The target was a DNA primase/nucleoside triphosphatase C-terminal domain-containing protein from Enterobacterales.

Target sequence: MIIRHLLNEFADQNKAKKLLQAQRDSNEALSVKCHSDPLYNFCAYLVSLGEELGMKMGTKNIYPRAPRIYLYHAYLSFMEAYGFERPLTLTKFGDSLPKVMQEYKKDYRKFKTKKGYYYNVNLTDDANEWLPAVPEHLNK

Starting nanobody (VHH), numbered sequentially along the chain: DVQLQASGGGSVQAGGSLRLSCVASQNISRFSLVGWYRQVPGSQRERVALIYSGRTEYAGSVEGRFTISRDNAKNSIYLQMNNLKPEDSAVYYCRAESYFGYWGQGTQVTVSS

The two are predicted to dock like this:
Amino acid sequence: MIIRHLLNEFADQNKAKKLLQAQRDSNEALSVKCHSDPLYNFCAYLVSLGEELGMKMGTKNIYPRAPRIYLYHAYLSFMEAYGFERPLTLTKFGDSLPKVMQEYKKDYRKFKTKKGYYYNVNLTDDANEWLPAVPEHLNK
Amino acid sequence: DVQLQASGGGSVQAGGSLRLSCVASQNISRFSLVGWYRQVPGSQRERVALIYSGRTEYAGSVEGRFTISRDNAKNSIYLQMNNLKPEDSAVYYCRAESYFGYWGQGTQVTVSS
Repeated sequence: MIIRHLLNEFADQNKAKKLLQAQRDSNEALSVKCHSDPLYNFCAYLVSLGEELGMKMGTKNIYPRAPRIYLYHAYLSFMEAYGFERPLTLTKFGDSLPKVMQEYKKDYRKFKTKKGYYYNVNLTDDANEWLPAVPEHLNK
Repeated sequence: DVQLQASGGGSVQAGGSLRLSCVASQNISRFSLVGWYRQVPGSQRERVALIYSGRTEYAGSVEGRFTISRDNAKNSIYLQMNNLKPEDSAVYYCRAESYFGYWGQGTQVTVSS
């Protein structure tokens, strides 16, 4: 009993150390990918939320562009602001996002609400670096 | 890199209270999102409470009983847990997100009947 208790406490300390090291290694790898892959760079601007604060996906054909409402529009605005060419199609963007978000350890899910389908993500404040200005009457 | 140190867990009887703390190694005002998650062995980590740009969000199972707060001057995130139930027993992890997301090491909460 005492030996089993000590082994459990030692195993818990080792688990914590391994968890911390895995987090550091993962963030280092993500930093490298952010510099070389626009999708990884874009996903760094996303935070995971509940369903009421999320974004809709949108399509390229929705006009005017609304990058604060539609996730795909935010992606297109990001690509344009930084001069990245050949953005992913909506289908490829949607198919690729879950894996990248999982690597960031950011939950990414689709939810049905009274107002339709939303994704449990929204933009960090750092996204204001590349988001277009909001017309003043919409700010009020 | 950002390190988050969670503390304040422990054993408490049902109906009791605990206050969890999470101290960041860097200024937490830079994070657009801070929060608490919990995990029971064999299950996925689940959201408990978040602050996103001044707005709060709670899991339905804890709403009205738990209160999340942040103190940017102390680089700390708190979770006040009241009227604790045995089903609240879990390892609680703090999280901070901006460009990257960071997890704390977790603190065990055990609520006995």

All structures and binding effects described here were computed rather than measured, and they may be mistaken.

## Candidate 1: Gly101Glu

Predicted binding strength for the Gly101Glu variant was far lower than for the starting design. Gly101, in the binder's CDR3, had only grazed target Asn27, yet with glutamate there the complex could not be modelled reliably. The position may have lacked room for a side chain, or needed a backbone shape that glycine adopts easily. The starting design remained the running best.

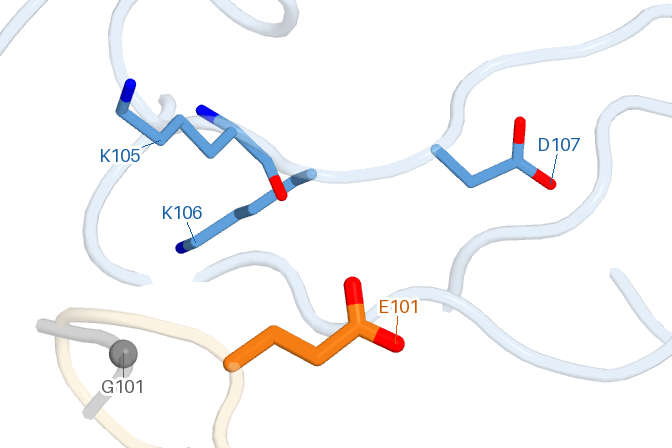
Gly101Glu, with the old residue in gray, the new side chain in orange and target Lys105, Lys106 and Asp107 in blue. These views use one predicted model apiece and draw its polar contacts as dashes; only those that persist from model to model count as bonds in the text.

## Candidate 2: Ser32Arg

In the Ser32Arg variant, the modelled interaction with the target was strengthened. The CDR1 serine had rested against target Thr124 and hydrogen-bonded to the backbone of Asp125. Arginine kept the Thr124 contact, bonded instead to the backbone of target Ala44 and formed a salt bridge with target Asp126. Its reach and positive charge plausibly suited this acidic stretch.

The pose also shifted. Binder Arg47 met target Leu53 and binder Glu97 engaged target Ser48 more fully, while binder Tyr52 and Glu57 lost hydrogen bonds to the target backbone, so the salt bridge may not have supplied the whole gain. Ser32Arg was carried forward.

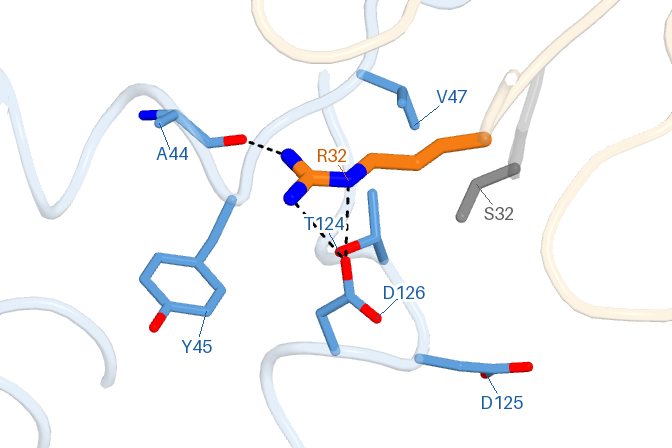
Ser32Arg with target Ala44, Thr124, Asp125 and Asp126.

## Candidate 3: Tyr52Phe

For Tyr52Phe, the predicted call was sharply reduced binding. Tyr52, in CDR2, had lain against target Leu49 and Asn122, and the phenylalanine variant found no dependable placement. Only a hydroxyl was removed, and it made no hydrogen bond to the target in the running best, so the contacts did not explain the size of the loss. Tyrosine was kept.

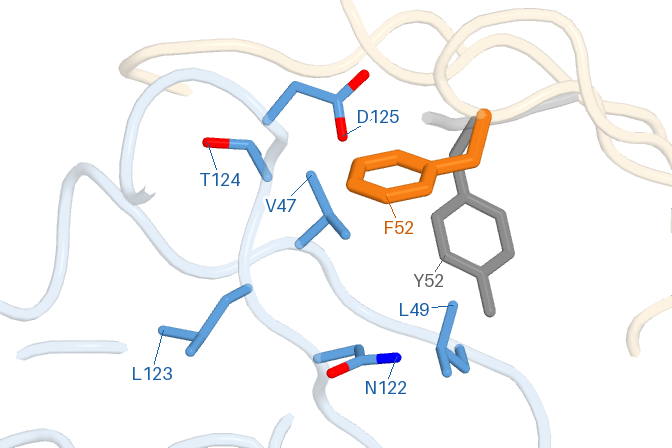
Tyr52Phe laid onto the earlier design's pose, with target Val47, Leu49, Asn122 and Leu123.

## Candidate 4: Ser53Val

Ser53Val, when placed in the running best, shifted predicted binding very unfavorably. This CDR2 serine had hydrogen-bonded to the backbone of target Asp125, and with valine no credible complex emerged. A branched, nonpolar side chain probably fitted poorly so near the target's polar main chain. The replacement was dropped.

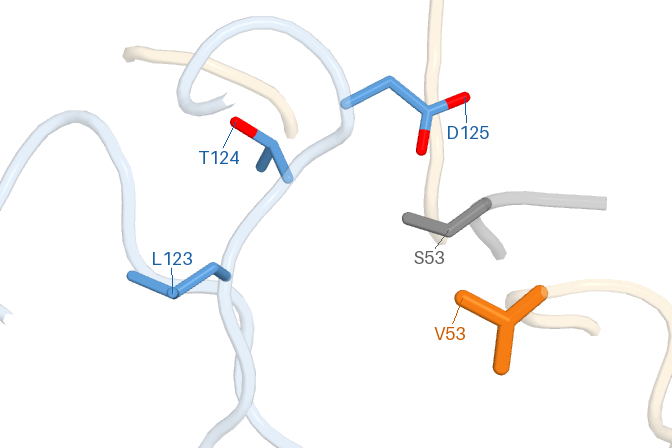
Ser53Val beside target Leu123, Thr124 and Asp125.

## Candidate 5: Tyr99Asp

Predicted affinity for the Tyr99Asp variant went up by a large margin. The CDR3 tyrosine had touched target Ala44 and bonded through its own backbone to target Lys106. Aspartate preserved these contacts and also met target Tyr104. Elsewhere, binder Tyr37 came against target Gly50, binder Tyr52 regained contact with target Val47, and binder Arg47 exchanged its contact with target Gly50 for a hydrogen bond to the Leu49 backbone. Binder Glu97 lost a hydrogen bond to target Ser48.

Although an acid near a lysine suggested charge attraction, no salt bridge appeared. The scattered changes hinted that removing the bulky ring let the binder settle more comfortably. Tyr99Asp joined Ser32Arg in the running best.

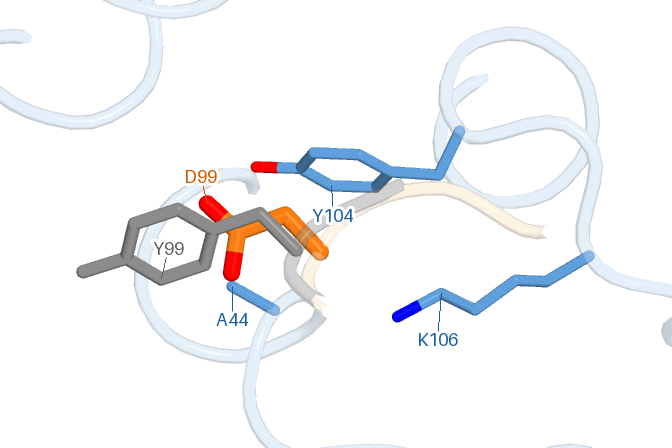
Tyr99Asp with target Ala44, Tyr104 and Lys106.

## Candidate 6: Arg32Ala

Computed binding strength for the Arg32Ala variant fell far below that of the running best. Arginine had leaned on target Thr124 and paired with Asp126, and cutting it back to a methyl group left the binder's position uncertain. Together with the earlier gain over serine, this suggested that a long, positive side chain served as an anchor here. Arg32 stayed.

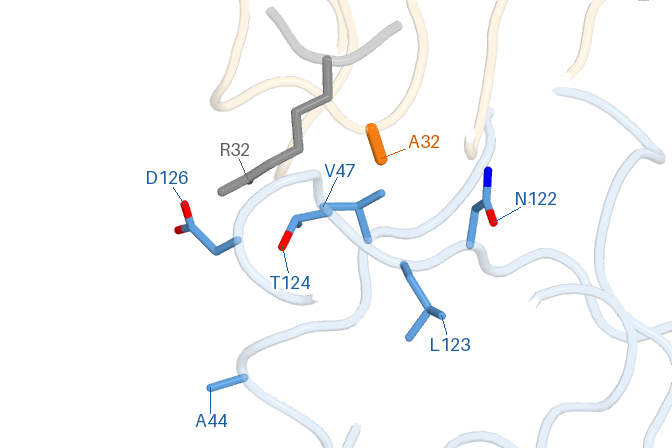
Arg32Ala with target Ala44, Val47, Thr124 and Asp126.

## Candidate 7: Phe100Ile

In the Phe100Ile variant, the predicted interaction was roughly preserved. Phe100, in CDR3, had sat among target Asn27, Leu30 and Tyr104. Isoleucine held on to Leu30 and Tyr104 and traded Asn27 for Lys105. This patch apparently accepted an aliphatic hydrophobe about as readily as an aromatic ring. With no clear gain, the running best kept phenylalanine.

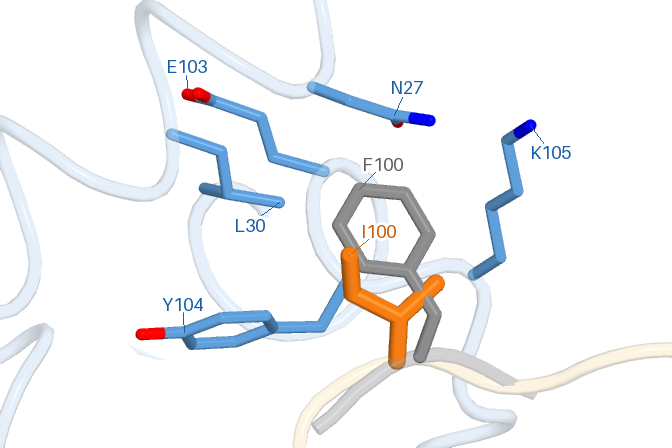
Phe100Ile among target Asn27, Leu30, Tyr104 and Lys105.

## Candidate 8: Leu50Phe

The prediction for Leu50Phe was reduced binding. Both side chains at this CDR2 position contacted target Leu49, so the differences lay nearby. Binder Tyr37 lost its packing and hydrogen bond with target Gly50, and binder Tyr52 no longer rested on target Asn122, although binder Glu97 gained a bond to target Ser48. The larger ring may have nudged its neighbors away from the target. Leucine was retained.

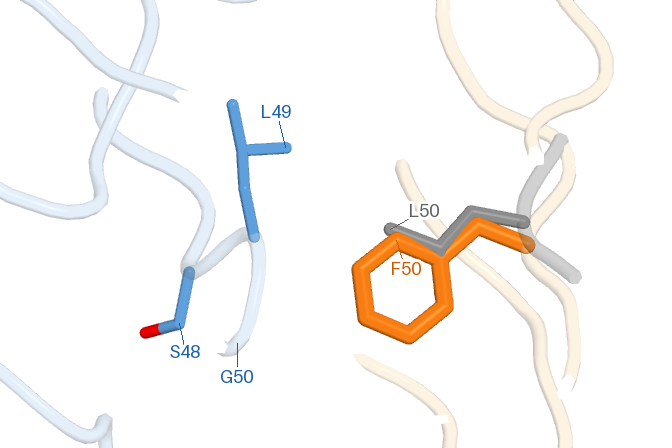
Leu50Phe beside target Ser48, Leu49 and Gly50.

## Candidate 9: Glu57Val

Placing Glu57Val in the running best moved modelled binding in an unfavorable direction. Valine touched target Leu53, just as the CDR2 glutamate had, but binder Tyr37 again parted from target Gly50 and binder Tyr52 lost its packing against target Asn122. Offering a more hydrophobic partner to a leucine was therefore not enough, perhaps because the short, branched valine could maintain the contact only by disturbing the surrounding fit. Glu57 remained.

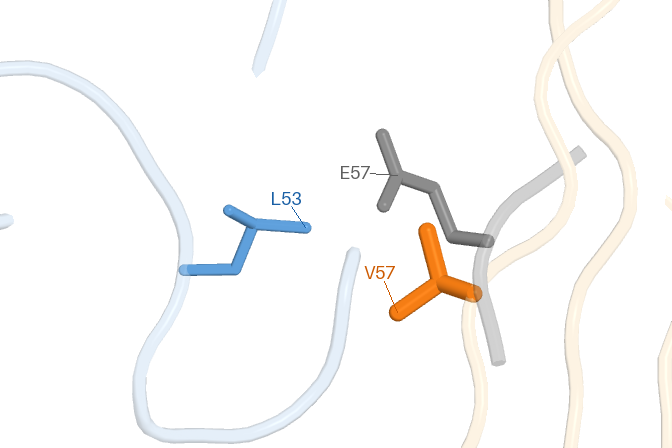
Glu57Val next to target Leu53.

## Candidate 10: Arg95Asp

Expected affinity for the Arg95Asp variant went down steeply. Arg95, at the base of CDR3, had hydrogen-bonded to the backbone of target Lys105, and the variant yielded no trustworthy bound structure. Aspartate is much shorter, oppositely charged and unable to donate a side-chain hydrogen bond to a carbonyl, any of which could have mattered. The target's nearby lysines did not make this a good site for an acid, and arginine was kept.

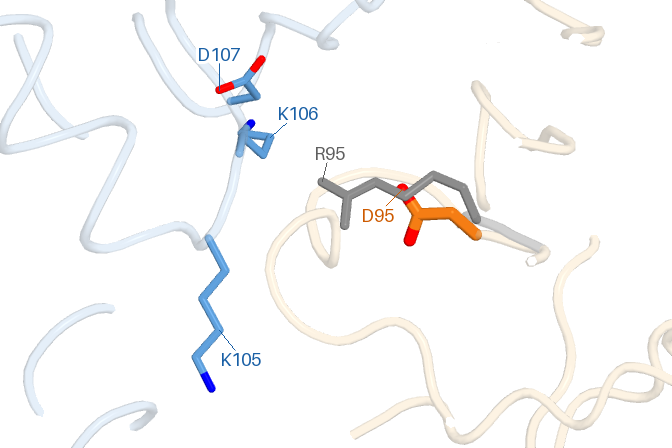
Arg95Asp superimposed on the earlier design's pose, with target Lys105, Lys106 and Asp107.

## Candidate 11: Leu50Arg

Modelled binding for the Leu50Arg variant was much weaker than for the running best. Binder Leu50 had made a nonpolar contact with target Leu49, and with arginine the binder could not be placed convincingly. Burying a charge there would probably have been costly, and the phenylalanine result had already suggested little spare room. The replacement was set aside.

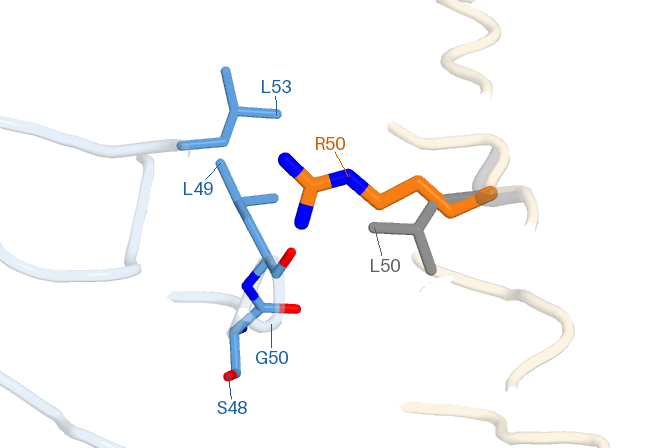
Leu50Arg laid onto the earlier design's pose, with target Ser48, Leu49, Gly50 and Leu53.

## Candidate 12: Ser53Asp

In the Ser53Asp variant, the computed interaction was weakened. Like serine, aspartate touched target Asp125 and bonded to its backbone, and it also reached Thr124. However, it brought a negative charge close to that of Asp125. Binder Tyr37 lost target Gly50 and binder Tyr52 lost target Val47, while binder Glu97 added a bond to target Ser48. Repulsion and extra bulk likely outweighed the new contacts, and serine stayed.

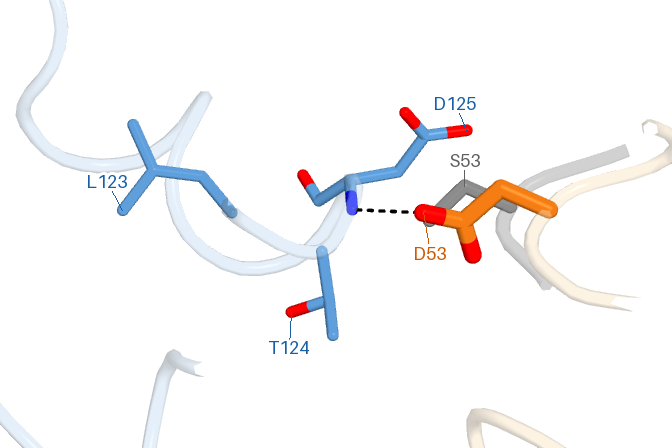
Ser53Asp with target Leu123, Thr124 and Asp125.

## Candidate 13: Asp99Leu

For Asp99Leu, the predicted call was little change in binding. Leucine kept the contacts with target Ala44 and Tyr104 and the main-chain bond to Lys106. It also reached target Cys34, and the backbone of binder Ser98 gained a bond to target Lys106. That a neutral residue did about as well argued that negative charge was not required at position 99. The running best kept aspartate.

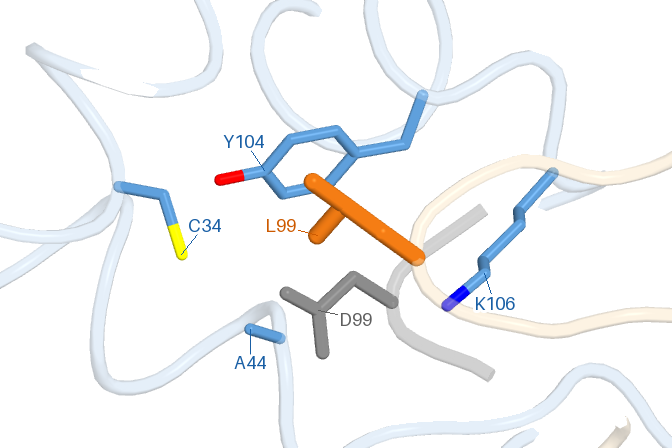
Asp99Leu among target Cys34, Ala44, Tyr104 and Lys106.

## Candidate 14: Tyr52Phe

Tyr52Phe, placed this time in a running best that carried Asp99, shifted predicted binding unfavorably. Here the tyrosine had contacted target Val47, Leu49 and Asn122 and hydrogen-bonded to Asn122. Phenylalanine kept only the packing with Leu49 and Asn122. Binder Tyr37 and Arg47 lost their bonds to the target backbone, while binder Ser53 and Glu97 gained bonds to target Asp125 and Ser48, respectively.

The loss was milder than in the earlier background, but both comparisons favored the hydroxyl, which may have helped to position the ring. Tyr52 was retained.

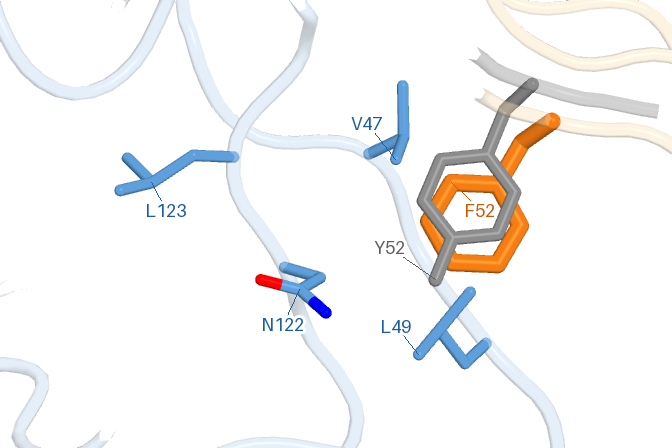
Tyr52Phe with target Val47, Leu49, Asn122 and Leu123.

## Candidate 15: Asp99Glu

Predicted affinity for the Asp99Glu variant stayed about the same. Glutamate preserved the contact with target Ala44 and the main-chain bond to Lys106 but no longer touched Tyr104, so that contact seemed dispensable. With aspartate, leucine and glutamate all comparable, the earlier gain at this position was most simply read as the benefit of removing tyrosine. Asp99 stayed in place.

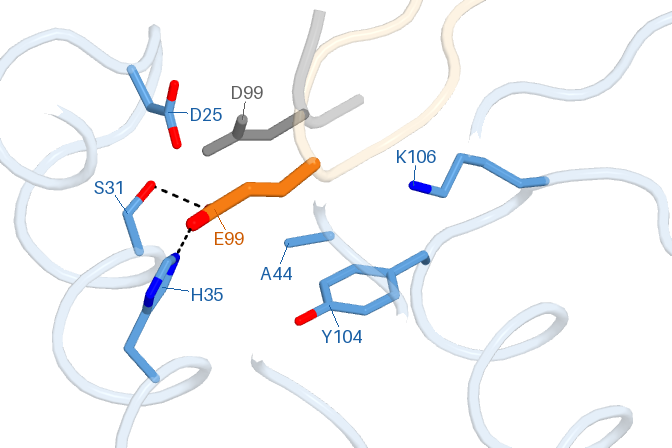
Asp99Glu with target residues including Ala44, Tyr104 and Lys106.

## Candidate 16: Ser98Asp

Computed binding strength for the Ser98Asp variant was about level with the running best. This CDR3 serine had only brushed target Ala44 and Lys106, and aspartate made just a glancing contact with Lys106, without a salt bridge. Binder Glu97 picked up a bond to target Ser48. The side chain at position 98 probably lay too far out to matter much, and the replacement was not adopted.

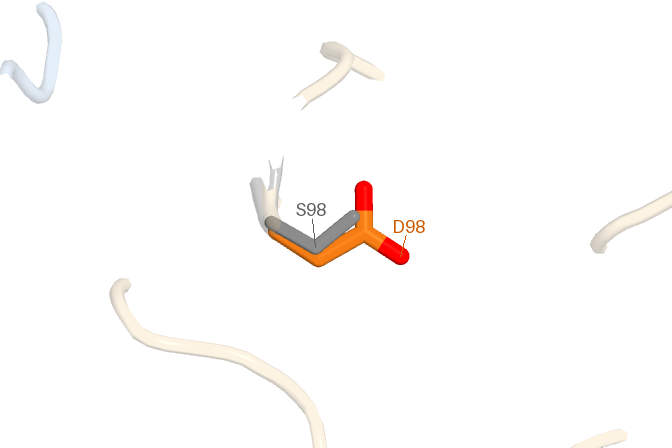
Ser98Asp, with no target residue close enough to be drawn.

## Candidate 17: Ser53Tyr

In the Ser53Tyr variant, the predicted interaction was greatly weakened. Serine had nestled against target Asp125 and bonded to its backbone, whereas tyrosine gave no well-defined complex. Tyrosine also carries a hydroxyl, but at the far end of a large ring. Alongside the valine and aspartate results, this pointed to a tight site suited to a small, neutral, polar residue. Serine was kept.

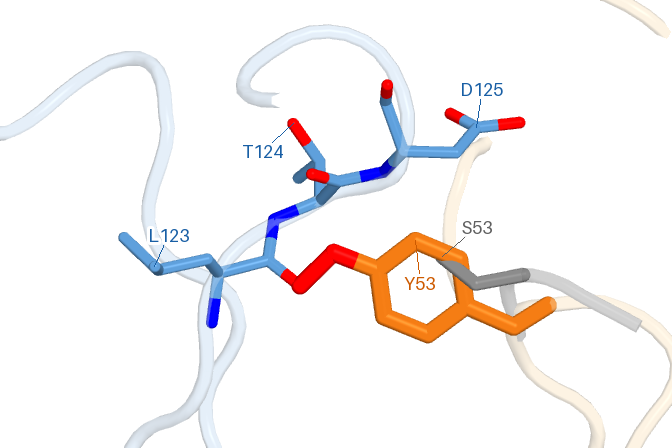
Ser53Tyr beside target Leu123, Thr124 and Asp125.

## The resulting design and what the predictions favored

The best design overall carried Ser32Arg+Tyr99Asp. It was predicted to bind far better than the starting nanobody, and its interface was modelled with confidence.

Final sequence: DVQLQASGGGSVQAGGSLRLSCVASQNISRFRLVGWYRQVPGSQRERVALIYSGRTEYAGSVEGRFTISRDNAKNSIYLQMNNLKPEDSAVYYCRAESDFGYWGQGTQVTVSS

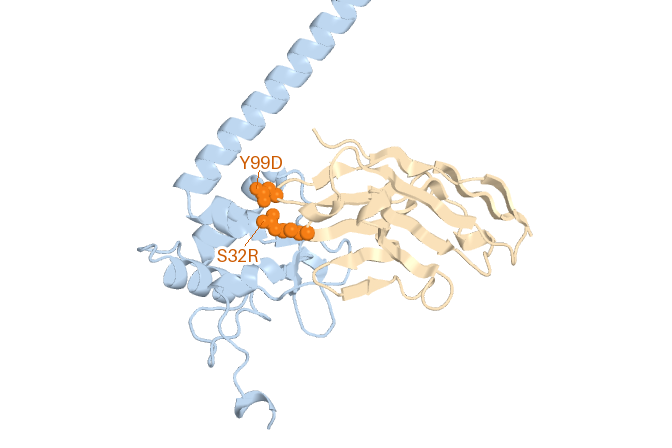
The whole final complex, with the target in pale blue, the binder in pale orange and the Ser32Arg+Tyr99Asp side chains as orange spheres.

The predictions favored a close fit along the target's strand and loop from Val47 to Leu53. Binder Leu33, Leu50 and Tyr52 covered target Val47 and Leu49, while binder Glu97, Arg47 and Tyr37 bonded to the target backbone at Ser48, Leu49 and Gly50. Leucine was preferred at binder position 50, tyrosine at 52 and glutamate at 57. Every weaker variant that could still be placed had lost the link from binder Tyr37 to target Gly50, making it a useful sign of fit, though Tyr37 itself was never replaced.

At the target's acidic Asp125 and Asp126, the predictions favored a long, positive arginine at binder position 32 and a small, neutral serine at 53. Along target Tyr104 to Lys106, they favored binder Arg95 and Gly101, both bonded to the target backbone in the final model. Binder position 100 accepted either hydrophobe tried, 98 tolerated serine or aspartate, and 99 did comparably with aspartate, glutamate or leucine.

The choices to avoid in the binder, by these predictions, were a short side chain at 32, extra bulk or positive charge at 50, loss of the hydroxyl at 52, a larger or acidic residue at 53, valine at 57, tyrosine at 99, and an acid at 95 or 101.